Point mutants of a minibinder against recombination endonuclease VII

The starting design is a 63-residue minibinder that sets three helices and their connecting loops against recombination endonuclease VII from Streptomyces.

Starting design: VSPKELEEMYNFFLNQAKKHPSYMPFLKLLAADEEDDEEDESEDAKMMRAMKKFAKEILKMFQ

Target, possibly a single domain of the protein: MQHRRGRGLAPINLDRATAEGRTCSFGGCTRAVSSRGFCTGHYQQQSKGQPLTPLRKKRGQGAVQDMVRRGIIECRRCGEHKPVSEYSKLNASGVARPYCKPCNAEHVRLNNYKVTKEFIDLLLRFQRGNCAVCGDAHTGGRAMAVDHDHACCPGQGSCGNCVRGLVCDTCNRFGLGWYEGLRPELRTFDLLNKYLADPPVKRLRAELALLDE

Predicted starting complex, target first:
Amino acid sequence: MQHRRGRGLAPINLDRATAEGRTCSFGGCTRAVSSRGFCTGHYQQQSKGQPLTPLRKKRGQGAVQDMVRRGIIECRRCGEHKPVSEYSKLNASGVARPYCKPCNAEHVRLNNYKVTKEFIDLLLRFQRGNCAVCGDAHTGGRAMAVDHDHACCPGQGSCGNCVRGLVCDTCNRFGLGWYEGLRPELRTFDLLNKYLADPPVKRLRAELALLDE
Amino acid sequence: VSPKELEEMYNFFLNQAKKHPSYMPFLKLLAADEEDDEEDESEDAKMMRAMKKFAKEILKMFQ
Repeated sequence: MQHRRGRGLAPINLDRATAEGRTCSFGGCTRAVSSRGFCTGHYQQQSKGQPLTPLRKKRGQGAVQDMVRRGIIECRRCGEHKPVSEYSKLNASGVARPYCKPCNAEHVRLNNYKVTKEFIDLLLRFQRGNCAVCGDAHTGGRAMAVDHDHACCPGQGSCGNCVRGLVCDTCNRFGLGWYEGLRPELRTFDLLNKYLADPPVKRLRAELALLDE
Repeated sequence: VSPKELEEMYNFFLNQAKKHPSYMPFLKLLAADEEDDEEDESEDAKMMRAMKKFAKEILKMFQ
């Protein structure tokens, strides 16, 4: 309700005036009146003794709200524009460009192994895109398993120093996972023994150390 | 261990036997191993028993 001088001019009907949806008294403002003839933003300026100025939109929040309204969000990792359903949740700070579910899952997985995506990509090129044990080309849509020394890190994930190579699911589950638990006198399979003695991460790290000299 | 996993495991052993001559002595040692803890119900023990069975089957196939 309008109260320019604090007098009750026709203003006894203040509740009806607010029901009529009056526009903010600041020139050029199109926001609805919230208090004493002003919108919430201009009322706060007035109550704090500040000059009345055009209200600014906060950067970033508008972009995220627009993407959510359109139902499409750009993934910060892969850069693809994907439906909101491809994202688990946005953080409380309103981060404008979250990771999509697949990129977030990869990020969490690699962090559990204490390796970077850059290192894994380099390792894959070093292995020529092939399983480090059987040598077969990886043709599946899923990333190869990150093999590590379970005697060093028995739980899920690793310290990063005990990572050995990228291996296909079959070699990971039915070769390495079982073979390493055999009694020493039974560990006579040459292919697996060569891999375990000189895994590709060991060779790659040696090459990288020479380049840093 | 599922029936699909057992089939994949058998095919893994068979494929390695075909590709790598050094796999045959390993299969012979595995098949000849007499340590058997039939009361051990762990997945590792079940896997070991399956591997010994597959080694025996594959060796018969290659005689």

Binder helix 1 lies along target F174, with F12 reaching the surrounding helical surface. Helix 2 covers the target loop around L186, T188 and F189, and the methionines of helix 3 rest on target W178. Charged binder residues pair with target D136, R173 and R183. Throughout, residues numbered above 63 belong to the target. All structures are predicted, and each effect comes from comparing computed interfaces, not from measurement.

1. Predicted binding after H20F is about the same as for the starting design. H20, in the loop following helix 1, lies against target F189 and L191. Phenylalanine keeps both contacts and reaches C134, while binder E8 gains a salt bridge to R173. These additions bring no clear benefit here, and the starting design is retained.

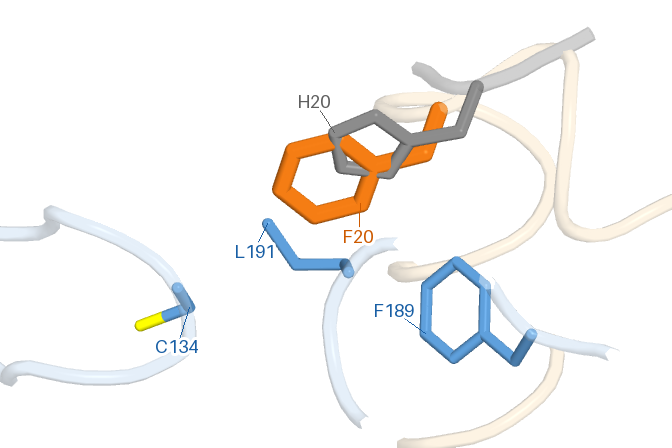
H20F beside target C134, F189 and L191, with the old side chain in gray, the new one in orange and target residues in blue. Each close-up shows one of several predicted models, with close polar atoms joined by dashes; the discussion ignores those that don't recur across predictions.

2. Q16M appears beneficial to binding in the prediction. Both side chains at this helix 1 position meet target F189, and the mutant also forms the salt bridge from binder E8 to R173. An aromatic ring may be better served by methionine than by a polar amide. Q16M is carried forward in the best design so far.

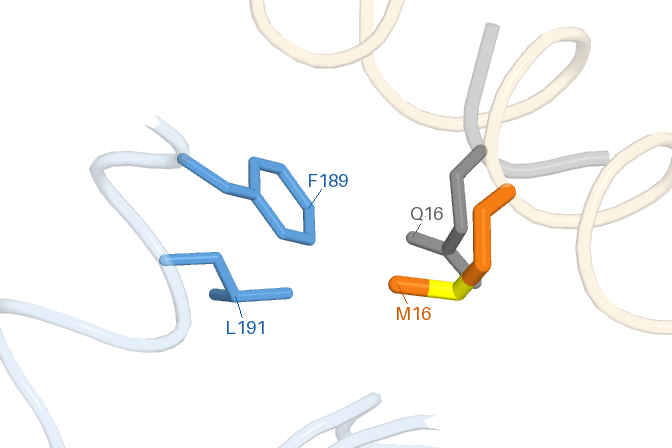
Q16M with target F189 and L191.

3. With M16I and F26L in place, the target is predicted to be engaged far worse than by the best design so far. Beforehand, M16 touches target F189, and F26 in helix 2 sits among Y179, L182 and F189. The mutant cannot be placed reliably, so its contacts are unknown. Loss of the ring from this hydrophobic cluster is a plausible cause, but the branched isoleucine could also contribute.

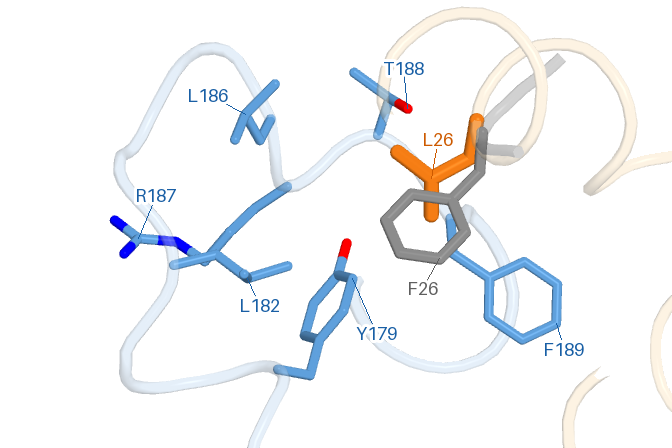
F26L, with the mutant superposed on the earlier design's pose, among target Y179, L182, L186, R187, T188 and F189.

4. In the modelled complex, the E35S mutant binds about as favorably as the best design so far. Loop residue E35 lies against target R183 and forms a salt bridge with it, but is also near the like-charged E185. Serine hydrogen bonds to R183 instead. Losing an attraction and a repulsion together may even out, and E35 stays.

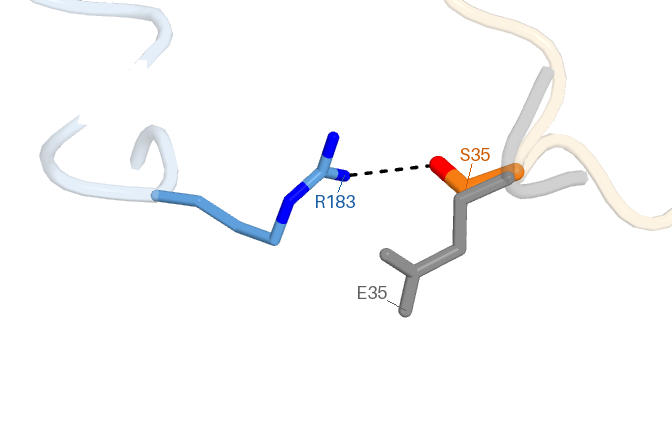
E35S next to target R183.

5. In the Y23W mutant, predicted recognition of the target is poorer. Tyrosine and tryptophan both contact target F189 from helix 2, so the contacts do not explain the decline. The larger indole may fit the space less comfortably, and Y23 is kept.

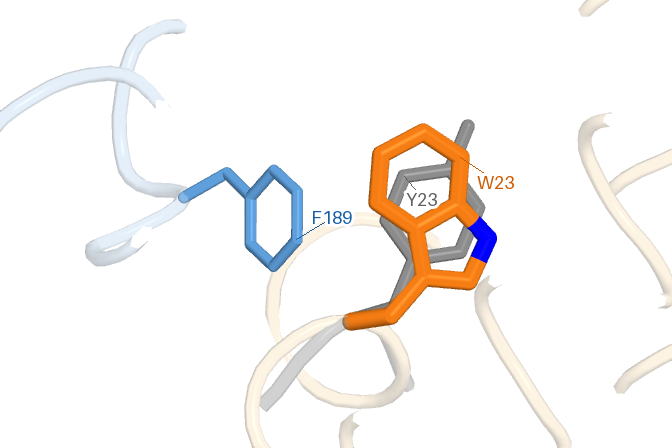
Y23W with target F189.

6. Computed binding after L29A is essentially unchanged. L29 in helix 2 rests on target T188, whereas alanine only grazes L186 and T188. The leucine contact seems to contribute little, but the mutation is not adopted.

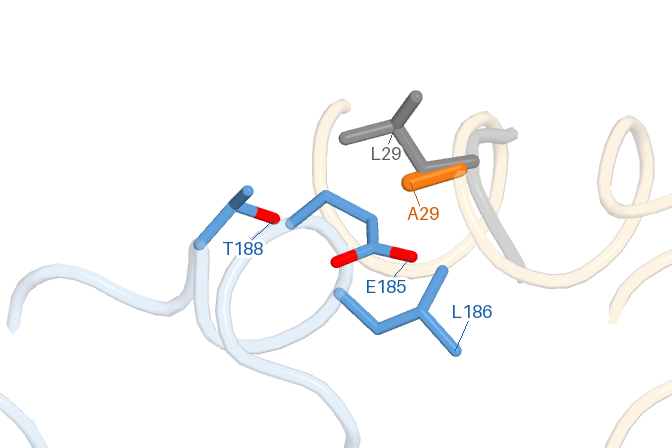
L29A near target E185, L186 and T188.

7. D33E appears inconsequential for predicted binding. Either acid at this loop position forms a salt bridge with target R183 and touches L186. In the mutant, binder E35 loses its contact and salt bridge with R183, suggesting that one acidic partner is enough for this arginine. D33 remains.

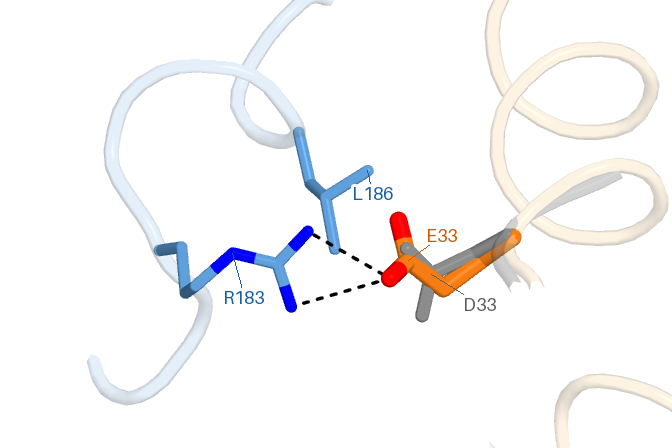
D33E with target R183 and L186.

8. With E8M and M47V in place, the target is expected to be engaged about as well as by the best design so far. In helix 1, M8 keeps the contact with target F174 but gives up the R173 salt bridge. In helix 3, the shorter V47 scarcely reaches W178, on which methionine rests, while binder L29 gains a contact with L186. The changes are either minor or compensating, and neither mutation is kept.

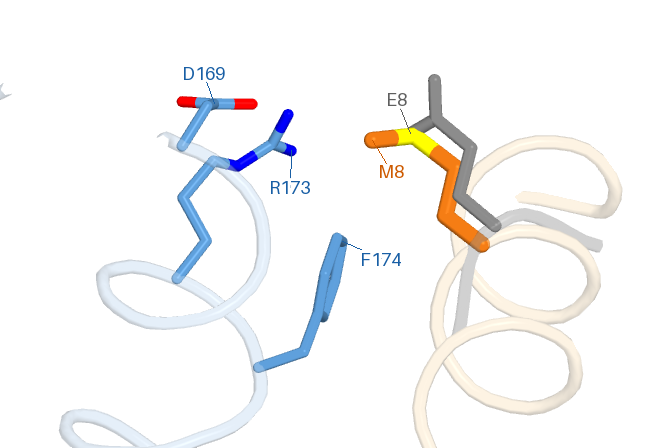
E8M beside target D169, R173 and F174.

9. The M16T mutant is modelled to bind about as favorably as the best design so far. Threonine still meets target F189, and binder D44 gains a contact with W178. A long nonpolar side chain therefore seems unnecessary here, perhaps because the threonine methyl group offers the ring enough surface. M16 is retained.

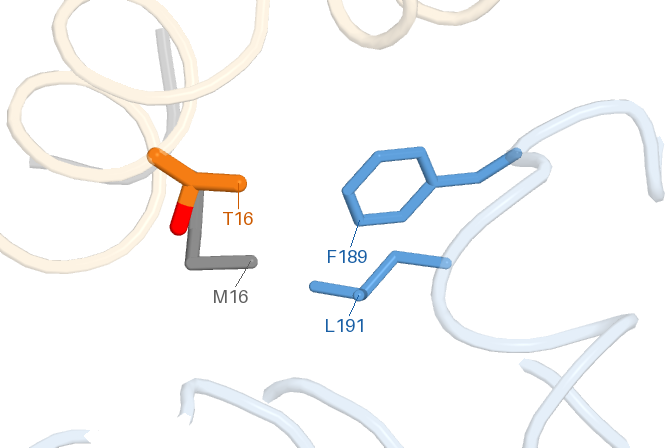
M16T with target F189 and L191.

10. When H20F is added to the design carrying M16, predicted recognition of the target is better. Phenylalanine again extends the histidine's contacts with target F189 and L191 to C134. This time binder K19 also hydrogen bonds to the C134 backbone, and D44 meets W178. Since the same mutation is neutral in mutant 1, the ring may need M16 beside it to form a continuous nonpolar surface over F189. H20F joins Q16M in the best design so far.

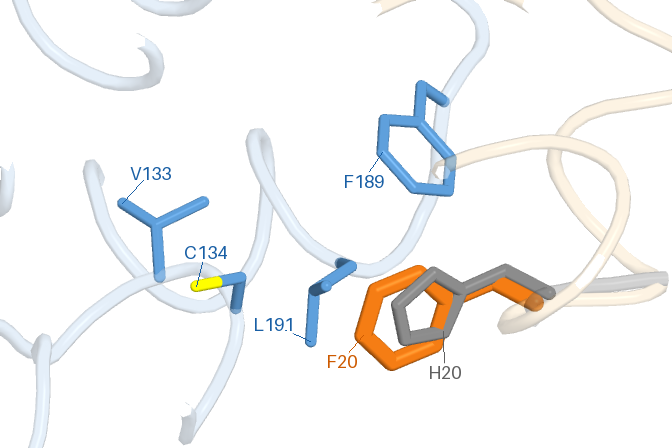
H20F among target V133, C134, F189 and L191.

11. Predicted binding after F12L and L29P is far weaker. F12 spans target T170, C171, F174 and G175, of which leucine retains only T170 and F174. P29 hardly reaches L186 and T188, both contacted by L29. Binder F13 and F26 gain contacts with W178 as D44 loses its own, and F26 also meets T188. Reduced coverage of the target helix and distortion of binder helix 2 by proline are both plausible causes, which this mutant cannot separate.

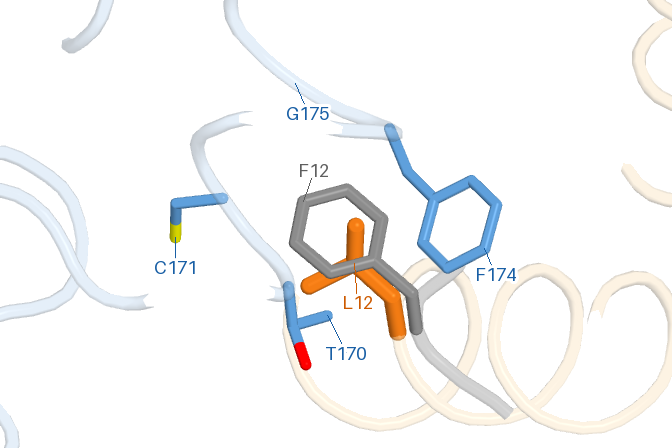
F12L with target T170, C171, F174 and G175.

12. F12R appears highly detrimental to modelled binding. Arginine forms a salt bridge with target D169 and still touches T170, but leaves C171, F174 and G175. The contacts of binder E8 with F174 and D44 with W178 also disappear. A new charge pair apparently cannot replace a flat ring lying on the helix surface that glycine leaves open.

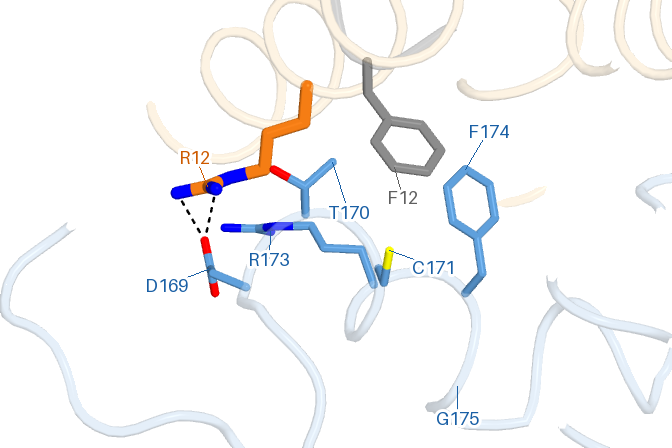
F12R with target D169, T170, C171, R173, F174 and G175.

13. With E5F and L29A in place, predicted engagement of the target roughly matches that of the best design so far. In helix 1, F5 retains the contact with target F174 and forfeits the glutamate's salt bridge to R173. A29 largely withdraws from L186 and T188. The added ring reaches no new target residue, and neither mutation is carried forward.

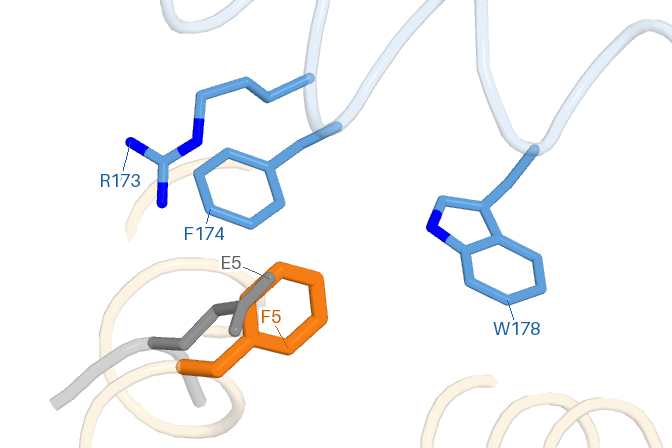
E5F near target R173, F174 and W178.

14. In the computed complex, the mutant with M9L and K28N binds about as favorably as the best design so far. Leucine takes over the methionine's contact with target F174 from helix 1, a conservative nonpolar exchange. Position 28 in helix 2 has no persistent contact with the target as either residue. The design stays as it is.

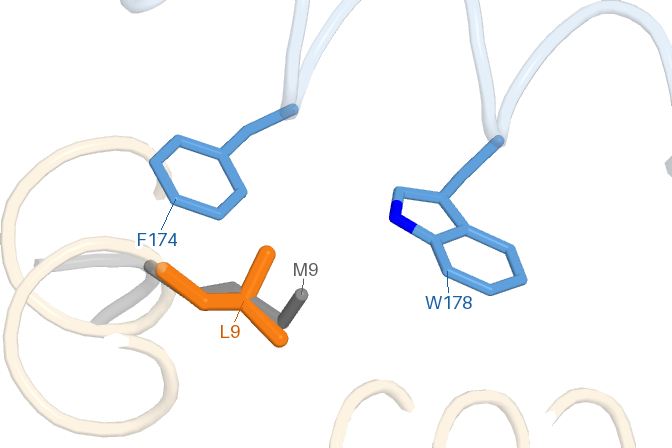
M9L with target F174 and W178.

15. When E35S is made in the design carrying M16 and F20, predicted recognition of the target is intact. Here E35 touches target R183 without a salt bridge, and serine only brushes it. Binder D44 also loses its W178 contact. As in mutant 4, the glutamate seems dispensable, but replacing it offers no gain and it is kept.

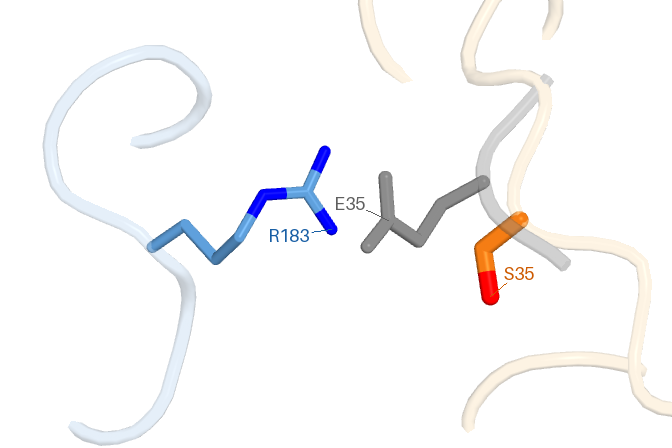
E35S beside target R183.

16. Binding after F13M and L29A is predicted to be stronger. F13 in helix 1 only grazes target F174, and M13 makes no lasting target contact, while A29 draws back from L186 and T188. However, binder P25 and F26 gain backbone hydrogen bonds to T188, and F26 reaches L186. The less bulky side chains may let helix 2 settle against the target loop. L29A is neutral in mutant 6, which points to F13M or the combination, but F13M is not tested alone. Both enter the best design so far.

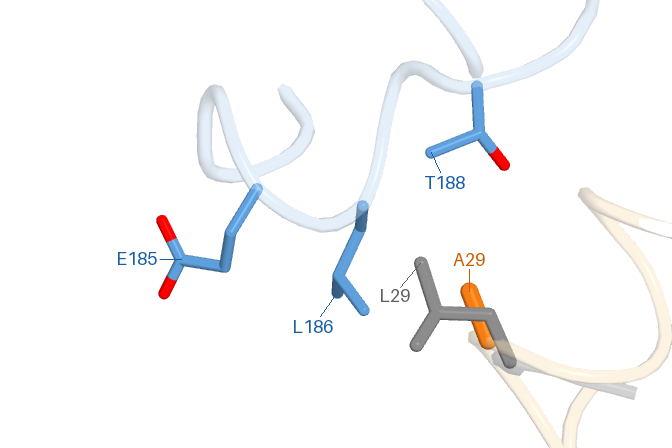
L29A with target E185, L186 and T188.

17. F12N appears strongly detrimental to predicted binding. Where phenylalanine covers target T170, C171, F174 and G175, the small polar asparagine merely skims F174. The backbone hydrogen bonds from binder P25 and F26 to T188 are lost too, suggesting that F12 helps to seat the binder well beyond its own patch.

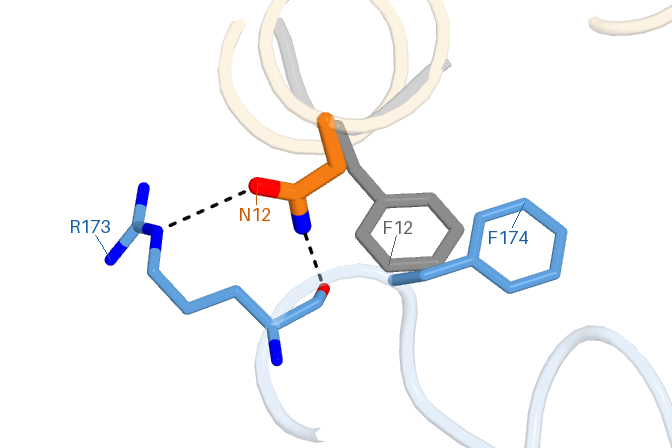
F12N near target R173 and F174, with the earlier binder superposed on the new pose.

18. With Y23N and M48D in place, modelled engagement of the target is far worse than for the best design so far. N23 still touches target F189, while D48 in helix 3 trades the methionine's contact with L182 for a hydrogen bond to W178. Binder F26 and L30 gain contacts with W178, and F26 with T188, but M9 leaves W178, F20 leaves F189 and P25 loses its hydrogen bond to T188. Placing a charge by a hydrophobic patch and removing an aromatic ring could each be costly, and neither mutation is isolated.

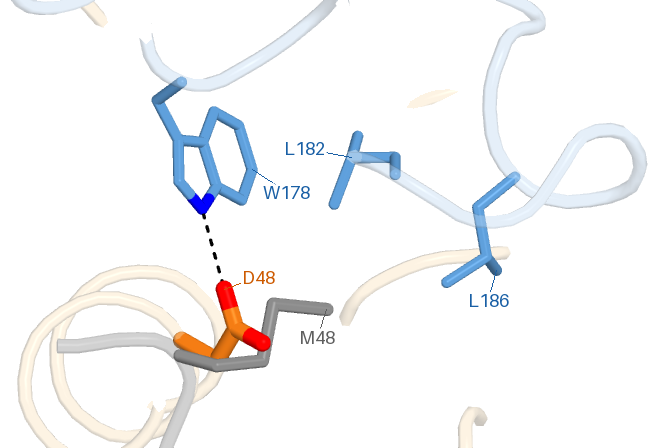
M48D with target W178, L182 and L186.

The best design overall is mutant 16, which carries F13M, Q16M, H20F and L29A. Its interface is modelled with confidence, and it is predicted to bind far better than the starting design.

Final design: VSPKELEEMYNFMLNMAKKFPSYMPFLKALAADEEDDEEDESEDAKMMRAMKKFAKEILKMFQ

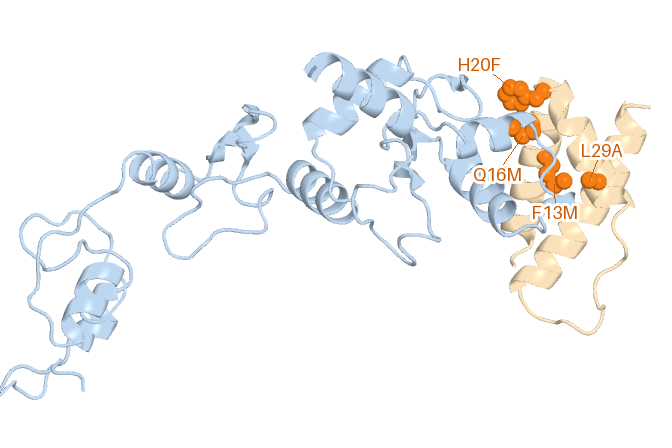
The final complex, with the target in pale blue, the binder in pale orange and the side chains that differ from the start as orange spheres.

The predictions favor a largely nonpolar binder face covering target F174, W178, L182 and F189. The clearest preference is for phenylalanine at binder position 12, across T170, C171, F174 and G175. Around target F189, they favor methionine at 16 (threonine does comparably alongside H20), phenylalanine at 20 together with M16, and tyrosine over tryptophan at 23. An aromatic F26 and a nonpolar M48 near target L182 also seem worth preserving, although that evidence comes from double mutants. Methionine at 13 with alanine at 29 is favored, probably because the pair lets the helix 2 backbone hydrogen bond to target T188. The acidic binder positions 5, 8, 33 and 35 tolerate the replacements tried. The predictions argue against polar or charged residues at 12 and, less certainly, against proline within helix 2 and an acid at 48.